A strand edge beside a largely nonpolar helical surface poses a double problem: backbone groups need hydrogen-bond partners, while greasy side chains need cover from water. The target presenting this site was 3-polyprenyl-4-hydroxybenzoate carboxy-lyase UbiX from Alphaproteobacteria, and the binder was a 64-residue miniprotein.

Target sequence: MSAPLTPPRVILGVAGASGAVLALEAARHLQTIGAEIDLVASTAAERTLSEEIGPDAFGALSGMATRCHEIGNIGADIASGSVPVSGMIVAPCSMRSLAAIAHGLDDNLLTRAASVQLKERRGWCC

Starting binder: MYRVLLIFPPPASSGAPSLLIFVEVKDVEELRELKDLFREAVERRRRNPRAPLPPRLLIYRARQ

Structure prediction before any mutation:
């Protein structure tokens, strides 16, 4: 099996939901396989990480990422579909964010990036 | 408590999933709500093969 010419680039979305440890587990796994990590964490996710893991958890997660994006930055390259990414993981996802993704509501960078991955890969026909 | 993995299928020419979503749900009621969000997508695909594929759901009990 040959390695890719460039490391895989994966978007890691983190919502404010139970299971904040999943974000750290996902980031660790992505690092282990040599992936670049584009982190998108909601404001609520920072609080959930602090409450469930500890006050340094968001900093640790951010330190594992290759690029950190602000949740409100809908102009980020991952929002337009112009950047080739290998895929996207949302861990954990809140029920609110899940509903937004399911209905195609692009109200922040996390939900918009998810919509791009669905459209670029599957072609949601309307 | 349940953990649900939603696996959104890749484009037809690729083998890798395009989007993975992990959700923890606290009880059977929340699990039903999650399934309801995608019930229409399943039905739409059944009626129209050109509609987007619904996600696959893997559901397991949390050990914590």

All structures, and every gain, loss or tie in binding, were computed rather than measured. Initially, the binder's second strand paired with the backbone of target M88, V90 and C93, while its helix lay against target M95, L98 and A99. Swaps always refer to binder residues.

## Variant 1: P52R/L57E

When P52R/L57E was assessed, the binder was predicted to underperform the running best, then the starting design. Loop residue P52 had grazed target R122, whereas arginine made no lasting contact, and strand position 57 made none before or after. The binder adopted a different pose, which these local contacts did not explain.

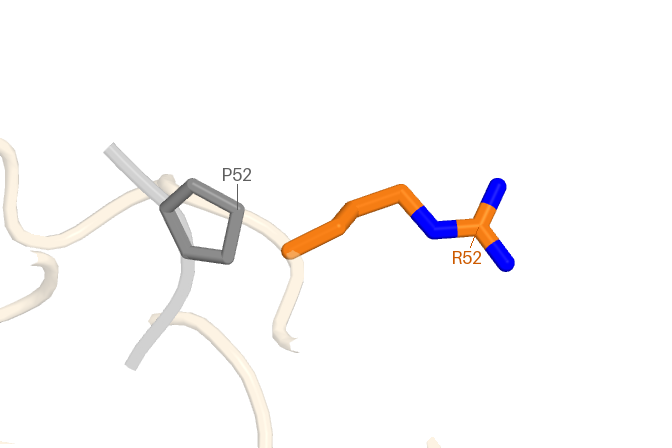
P52R, with the old binder overlaid on the new pose, the old side chain gray and the new one orange; target residues, blue in the close-ups, were too distant to draw. In every panel, a dashed line is a polar contact in that particular model; the discussion ignores those that don't recur across predictions.

## Variant 2: R45H

Predicted binding with R45H improved. On the binder helix, arginine had lacked a stable partner, but histidine packed against target L118. A compact ring plausibly suited this nonpolar surface better than a long, charged chain. The swap was carried forward.

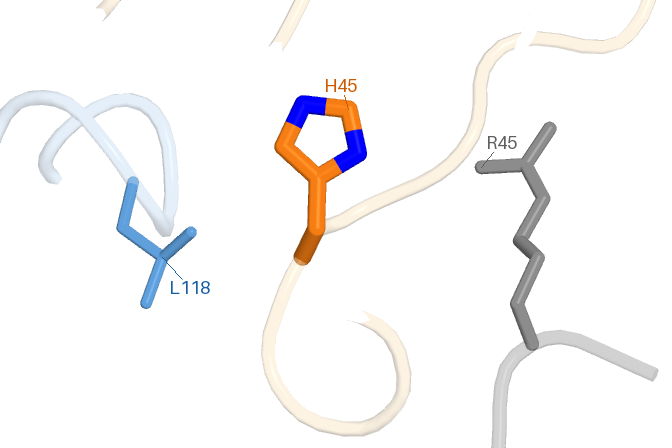
R45H beside target L118, with the old binder overlaid on the new pose.

## Variant 3: R3G/E24Q

In the running best, R3G/E24Q seemed unfavorable to predicted binding. Glycine removed the first strand's light contact with target V21 and L22. On the second strand, glutamine replaced glutamate's hydrogen bond to target S18 with one to that residue's backbone. The pose shifted, and binder L34 and L37 lost target M95 and A99, respectively. Neither swap could be blamed individually.

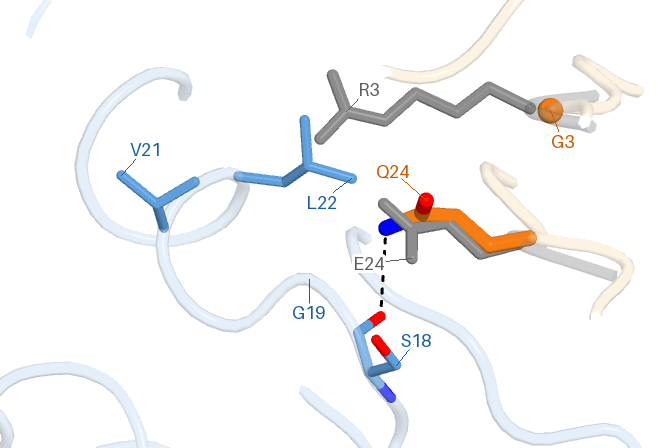
R3G/E24Q with target S18, G19, V21 and L22.

## Variant 4: L37G

L37G probably impaired binding greatly, according to the prediction. This helix leucine had covered target L98, A99 and A102, while glycine only brushed target W124. The likely cost was lost hydrophobic burial, perhaps compounded by glycine's tendency to weaken helices.

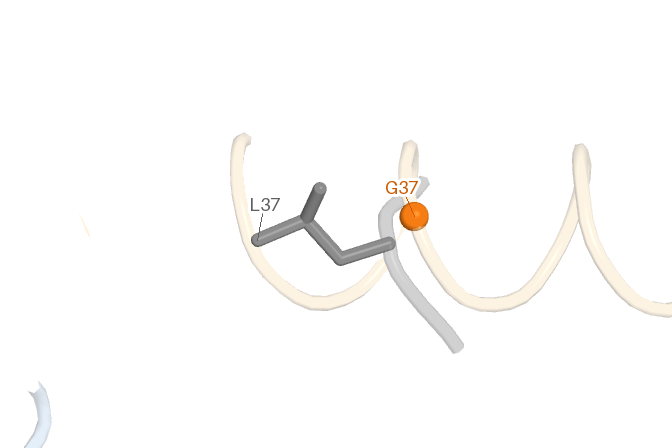
L37G, with the old binder overlaid on the new pose and no target residue near enough to draw.

## Variant 5: E33F

On assessment of E33F, the binder was predicted to perform about like the running best. Helix residue E33 had hardly reached target M95, and phenylalanine packed against it. Although aromatic rings generally suit methionine, the added contact brought no clear benefit and was not kept.

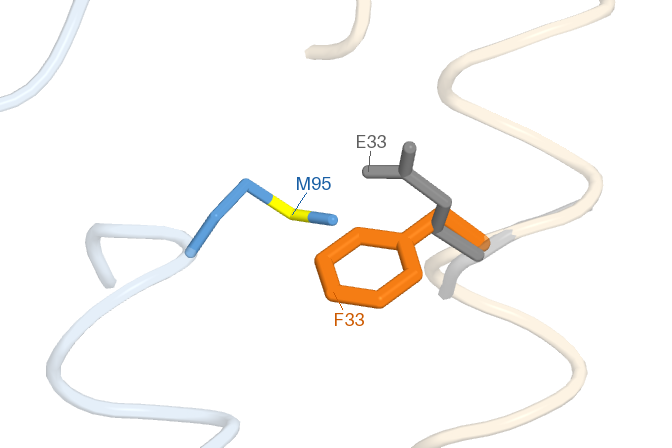
E33F beside target M95.

## Variant 6: E24I/R44S

Computed binding with E24I/R44S held roughly steady. Isoleucine traded the hydrogen bond to target S18 for packing on target L22. Serine gave up the helix arginine's hydrogen bond to the backbone of target I101, but also removed a positive charge near target K119. Gains and losses may have cancelled, and the running best was unchanged.

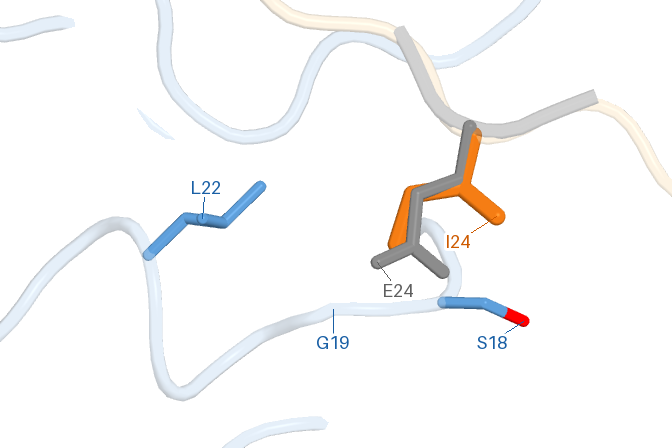
E24I with target S18, G19 and L22.

## Variant 7: L19M/E40N/R44H

L19M/E40N/R44H appeared detrimental to modelled binding. On the second strand, methionine preserved leucine's contacts with target M88, A114 and L118. On the helix, asparagine lost glutamate's hydrogen bond and packing with target H103, and histidine lost the bond to target I101; they merely skimmed target C125 and C126, respectively. These polar losses offered a possible explanation, although no swap was isolated.

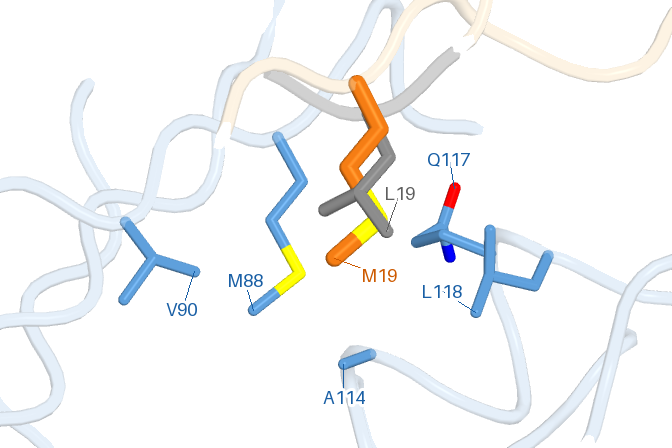
L19M with target M88, V90, A114, Q117 and L118.

## Variant 8: S18Y/I21W

S18Y/I21W was expected to impair binding severely. Binder S18 had paired with the backbone of target M88, and binder I21 had packed on target V90 and C93. The variant could not be placed reliably, so its contacts were unknown. Large aromatic side chains may have crowded the paired strands.

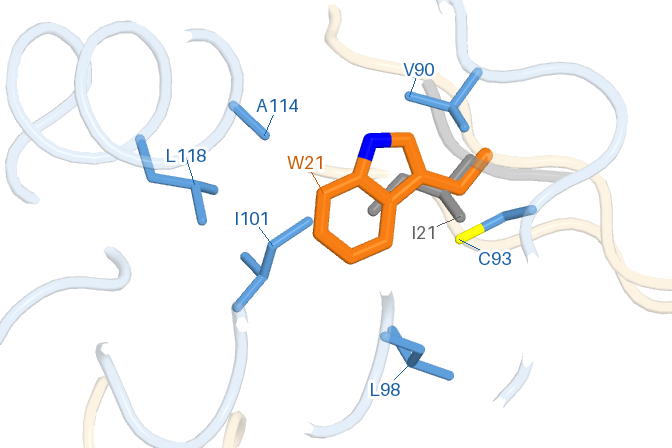
I21W with target V90, C93, L98, I101, A114 and L118.

## Variant 9: L19Y/E40D/R44Y

With L19Y/E40D/R44Y assessed, the binder fell far short of the running best in the prediction. The original residues had supplied packing on target M88, A114 and L118 and hydrogen bonds to target H103 and I101. No dependable binding geometry emerged, leaving tyrosine's bulk and aspartate's shorter reach as conjectural causes.

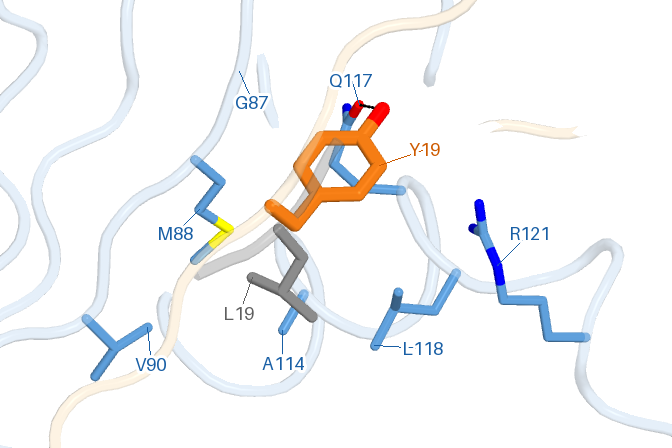
L19Y with nearby target residues including M88, V90, A114 and L118.

## Variant 10: A16L/F22I

Modelled binding with A16L/F22I strengthened. Loop residue A16 had lightly touched target S86, and leucine extended that marginal contact to target P8 and V10. Isoleucine retained phenylalanine's backbone bonds to target V90 and C93 and its packing on target A91, but no longer packed on target I89. Binder H45 also gained a hydrogen bond to the backbone of target L118. Isoleucine's preference for strands may have helped, but the swaps were tested only together. Both were carried forward.

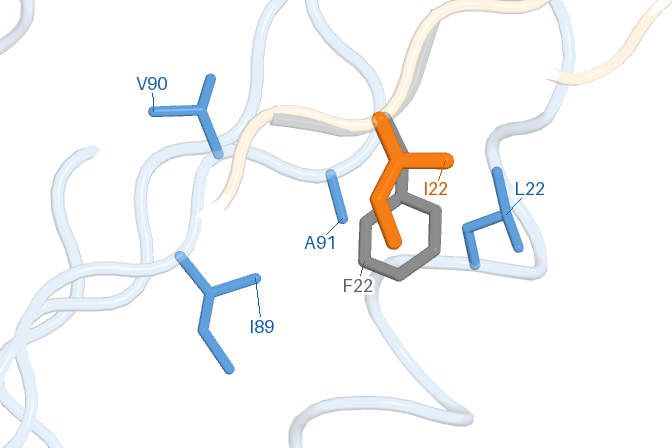
F22I with target L22, I89, V90 and A91.

## Variant 11: E24F/L34F/R44V

Placed in the running best, E24F/L34F/R44V seemed highly unfavorable to computed binding. Binder E24 had hydrogen-bonded to target S18, binder L34 had packed on target M95 and L98, and binder R44 had bonded to target I101 and S115. The new pose was too uncertain to interpret. Variant 6 had tolerated other swaps at positions 24 and 44, casting suspicion on L34F without isolating it.

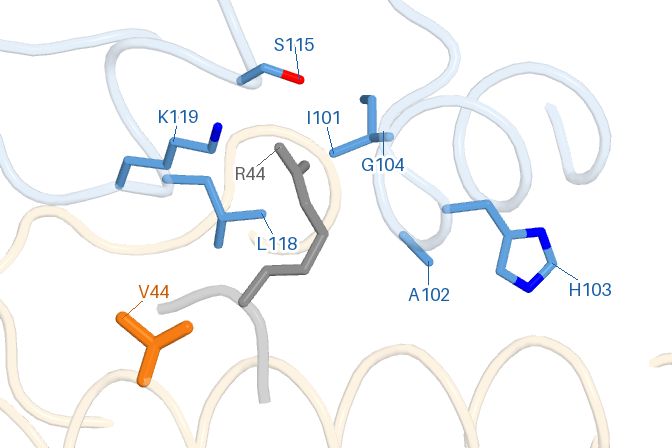
R44V, overlaid on the earlier design's pose, with target residues including I101, S115, L118 and K119.

## Variant 12: S18A

S18A probably weakened binding, by the computation. Alanine kept the backbone pairing with target M88 and added packing on target R121, while binder I21 gained target I101. However, binder L37 and A41 lost target A102, and binder R44 lost its bond to target I101. In this background, looser helix contact apparently outweighed the gains along the strand.

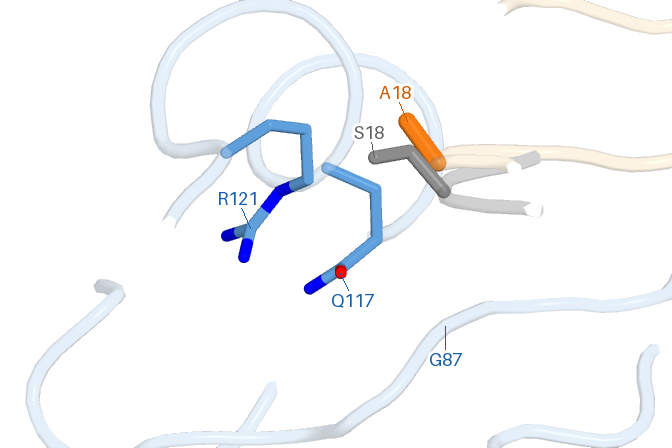
S18A with target G87, Q117 and R121.

## Variant 13: L20Y/I22A/A41E

When L20Y/I22A/A41E was assessed, the binder was predicted to lag far behind the running best. Both strand positions kept their backbone bonds and their packing on target I89 and A91. On the helix, glutamate exchanged alanine's contact with target A102 for packing on target L118 and a salt bridge to target R122. Binder F8 and P17 gained contacts, but binder L19, L37 and E40 lost interactions with target A114, A102 and H103, respectively. A charge amid nonpolar surface may have displaced the helix, though the strand swaps could also have contributed.

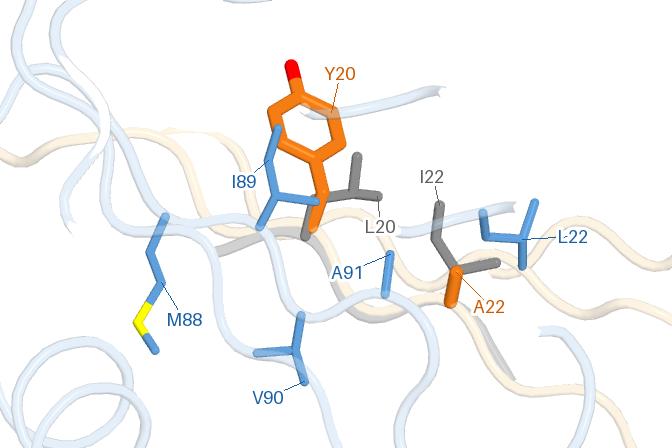
L20Y/I22A with target L22, M88, I89, V90 and A91.

## Variant 14: P10G/S18A/A41I

Predicted binding with P10G/S18A/A41I rose. Loop residue P10 had made no consistent contact, whereas glycine grazed target R121. Alanine again packed on that arginine and paired with target M88. Isoleucine at position 41 kept target A102 and also reached target L118, while binder R44 lost its contacts with target I101, S115 and L118. Because S18A alone had been unfavorable, the gain presumably required one or both companions, perhaps through isoleucine's fuller nonpolar packing. All three swaps were carried forward.

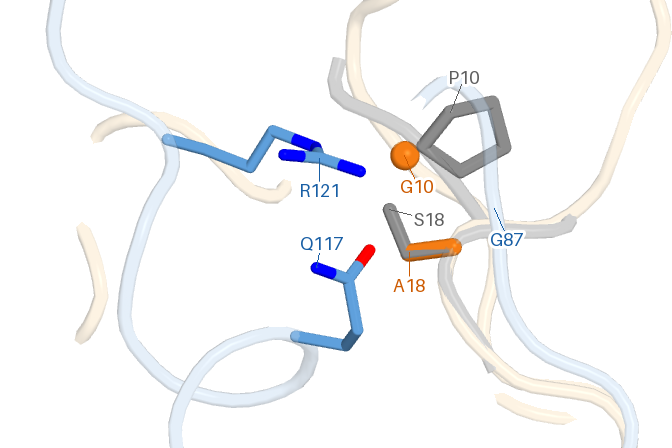
P10G/S18A with target G87, Q117 and R121.

## Variant 15: L34A

L34A seemed strongly unfavorable to predicted binding. Leucine had packed on target M95 and L98, but alanine held no contact, and the binder took a different pose. The leucine had probably anchored this end of the helix.

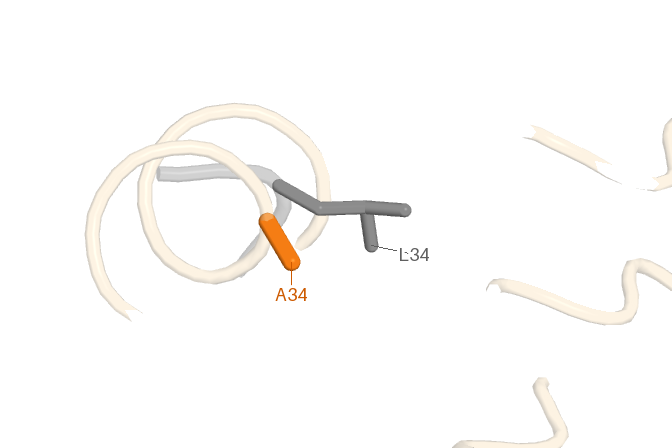
L34A, with the old binder overlaid on the new pose and no target residue within drawing range.

## Variant 16: L19E

L19E was expected to impair binding. Glutamate retained packing on target M88, A114 and L118 and added a hydrogen bond to the backbone of the last. Binder P9, E24 and E33 also gained interactions with target R121, G19 and M95, respectively. The cost of stripping water from a carboxylate in nonpolar surroundings likely exceeded these gains.

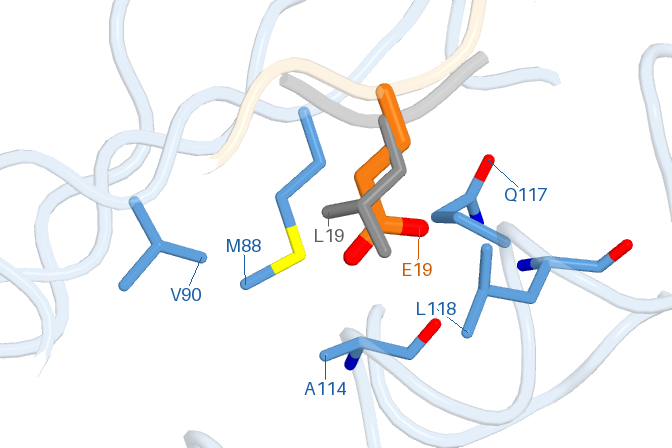
L19E with target M88, V90, A114, Q117 and L118.

## The resulting design and the site's preferences

The overall best was variant 14, carrying P10G/A16L/S18A/F22I/A41I/R45H. It was predicted to bind far better than the starting design, with a confidently modelled interface.

Final binder: MYRVLLIFPGPASSGLPALLIIVEVKDVEELRELKDLFREIVERHRRNPRAPLPPRLLIYRARQ

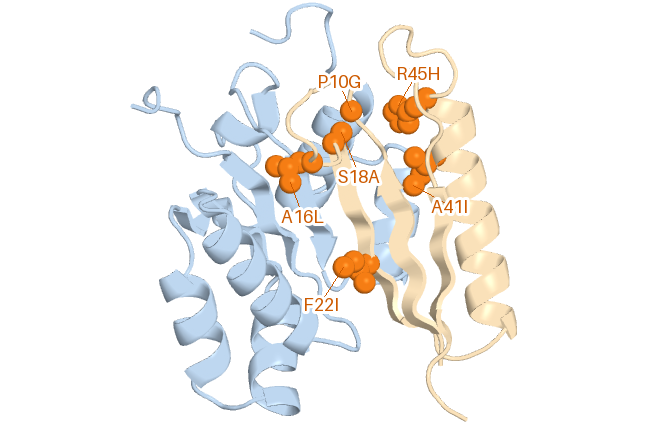
The final complex, with the target pale blue, the binder pale orange and side chains differing from the start shown as orange spheres.

The predictions favored a binder strand whose positions 18, 20 and 22 paired with the backbone of target M88, V90 and C93. Between them, aliphatic L19 and I21 covered the nonpolar surface formed by target M88, V90, L98, A114 and L118. On the binder helix, leucines at 34 and 37 had the clearest support, spanning target M95 to A102. Histidine at 45 suited target L118, and the best design also placed isoleucine at 41 and retained the hydrogen bond from binder E40 to target H103.

The predictions disfavored shrinking either helix leucine or placing a charge at binder position 19. Large aromatics at binder positions 18 to 21 or 34, and glutamate at 41, also warranted caution, although they were tried only in combinations. Overall, the models favored strand pairing backed by well-fitted nonpolar side chains, and an extra hydrogen bond or salt bridge was no assurance of improvement.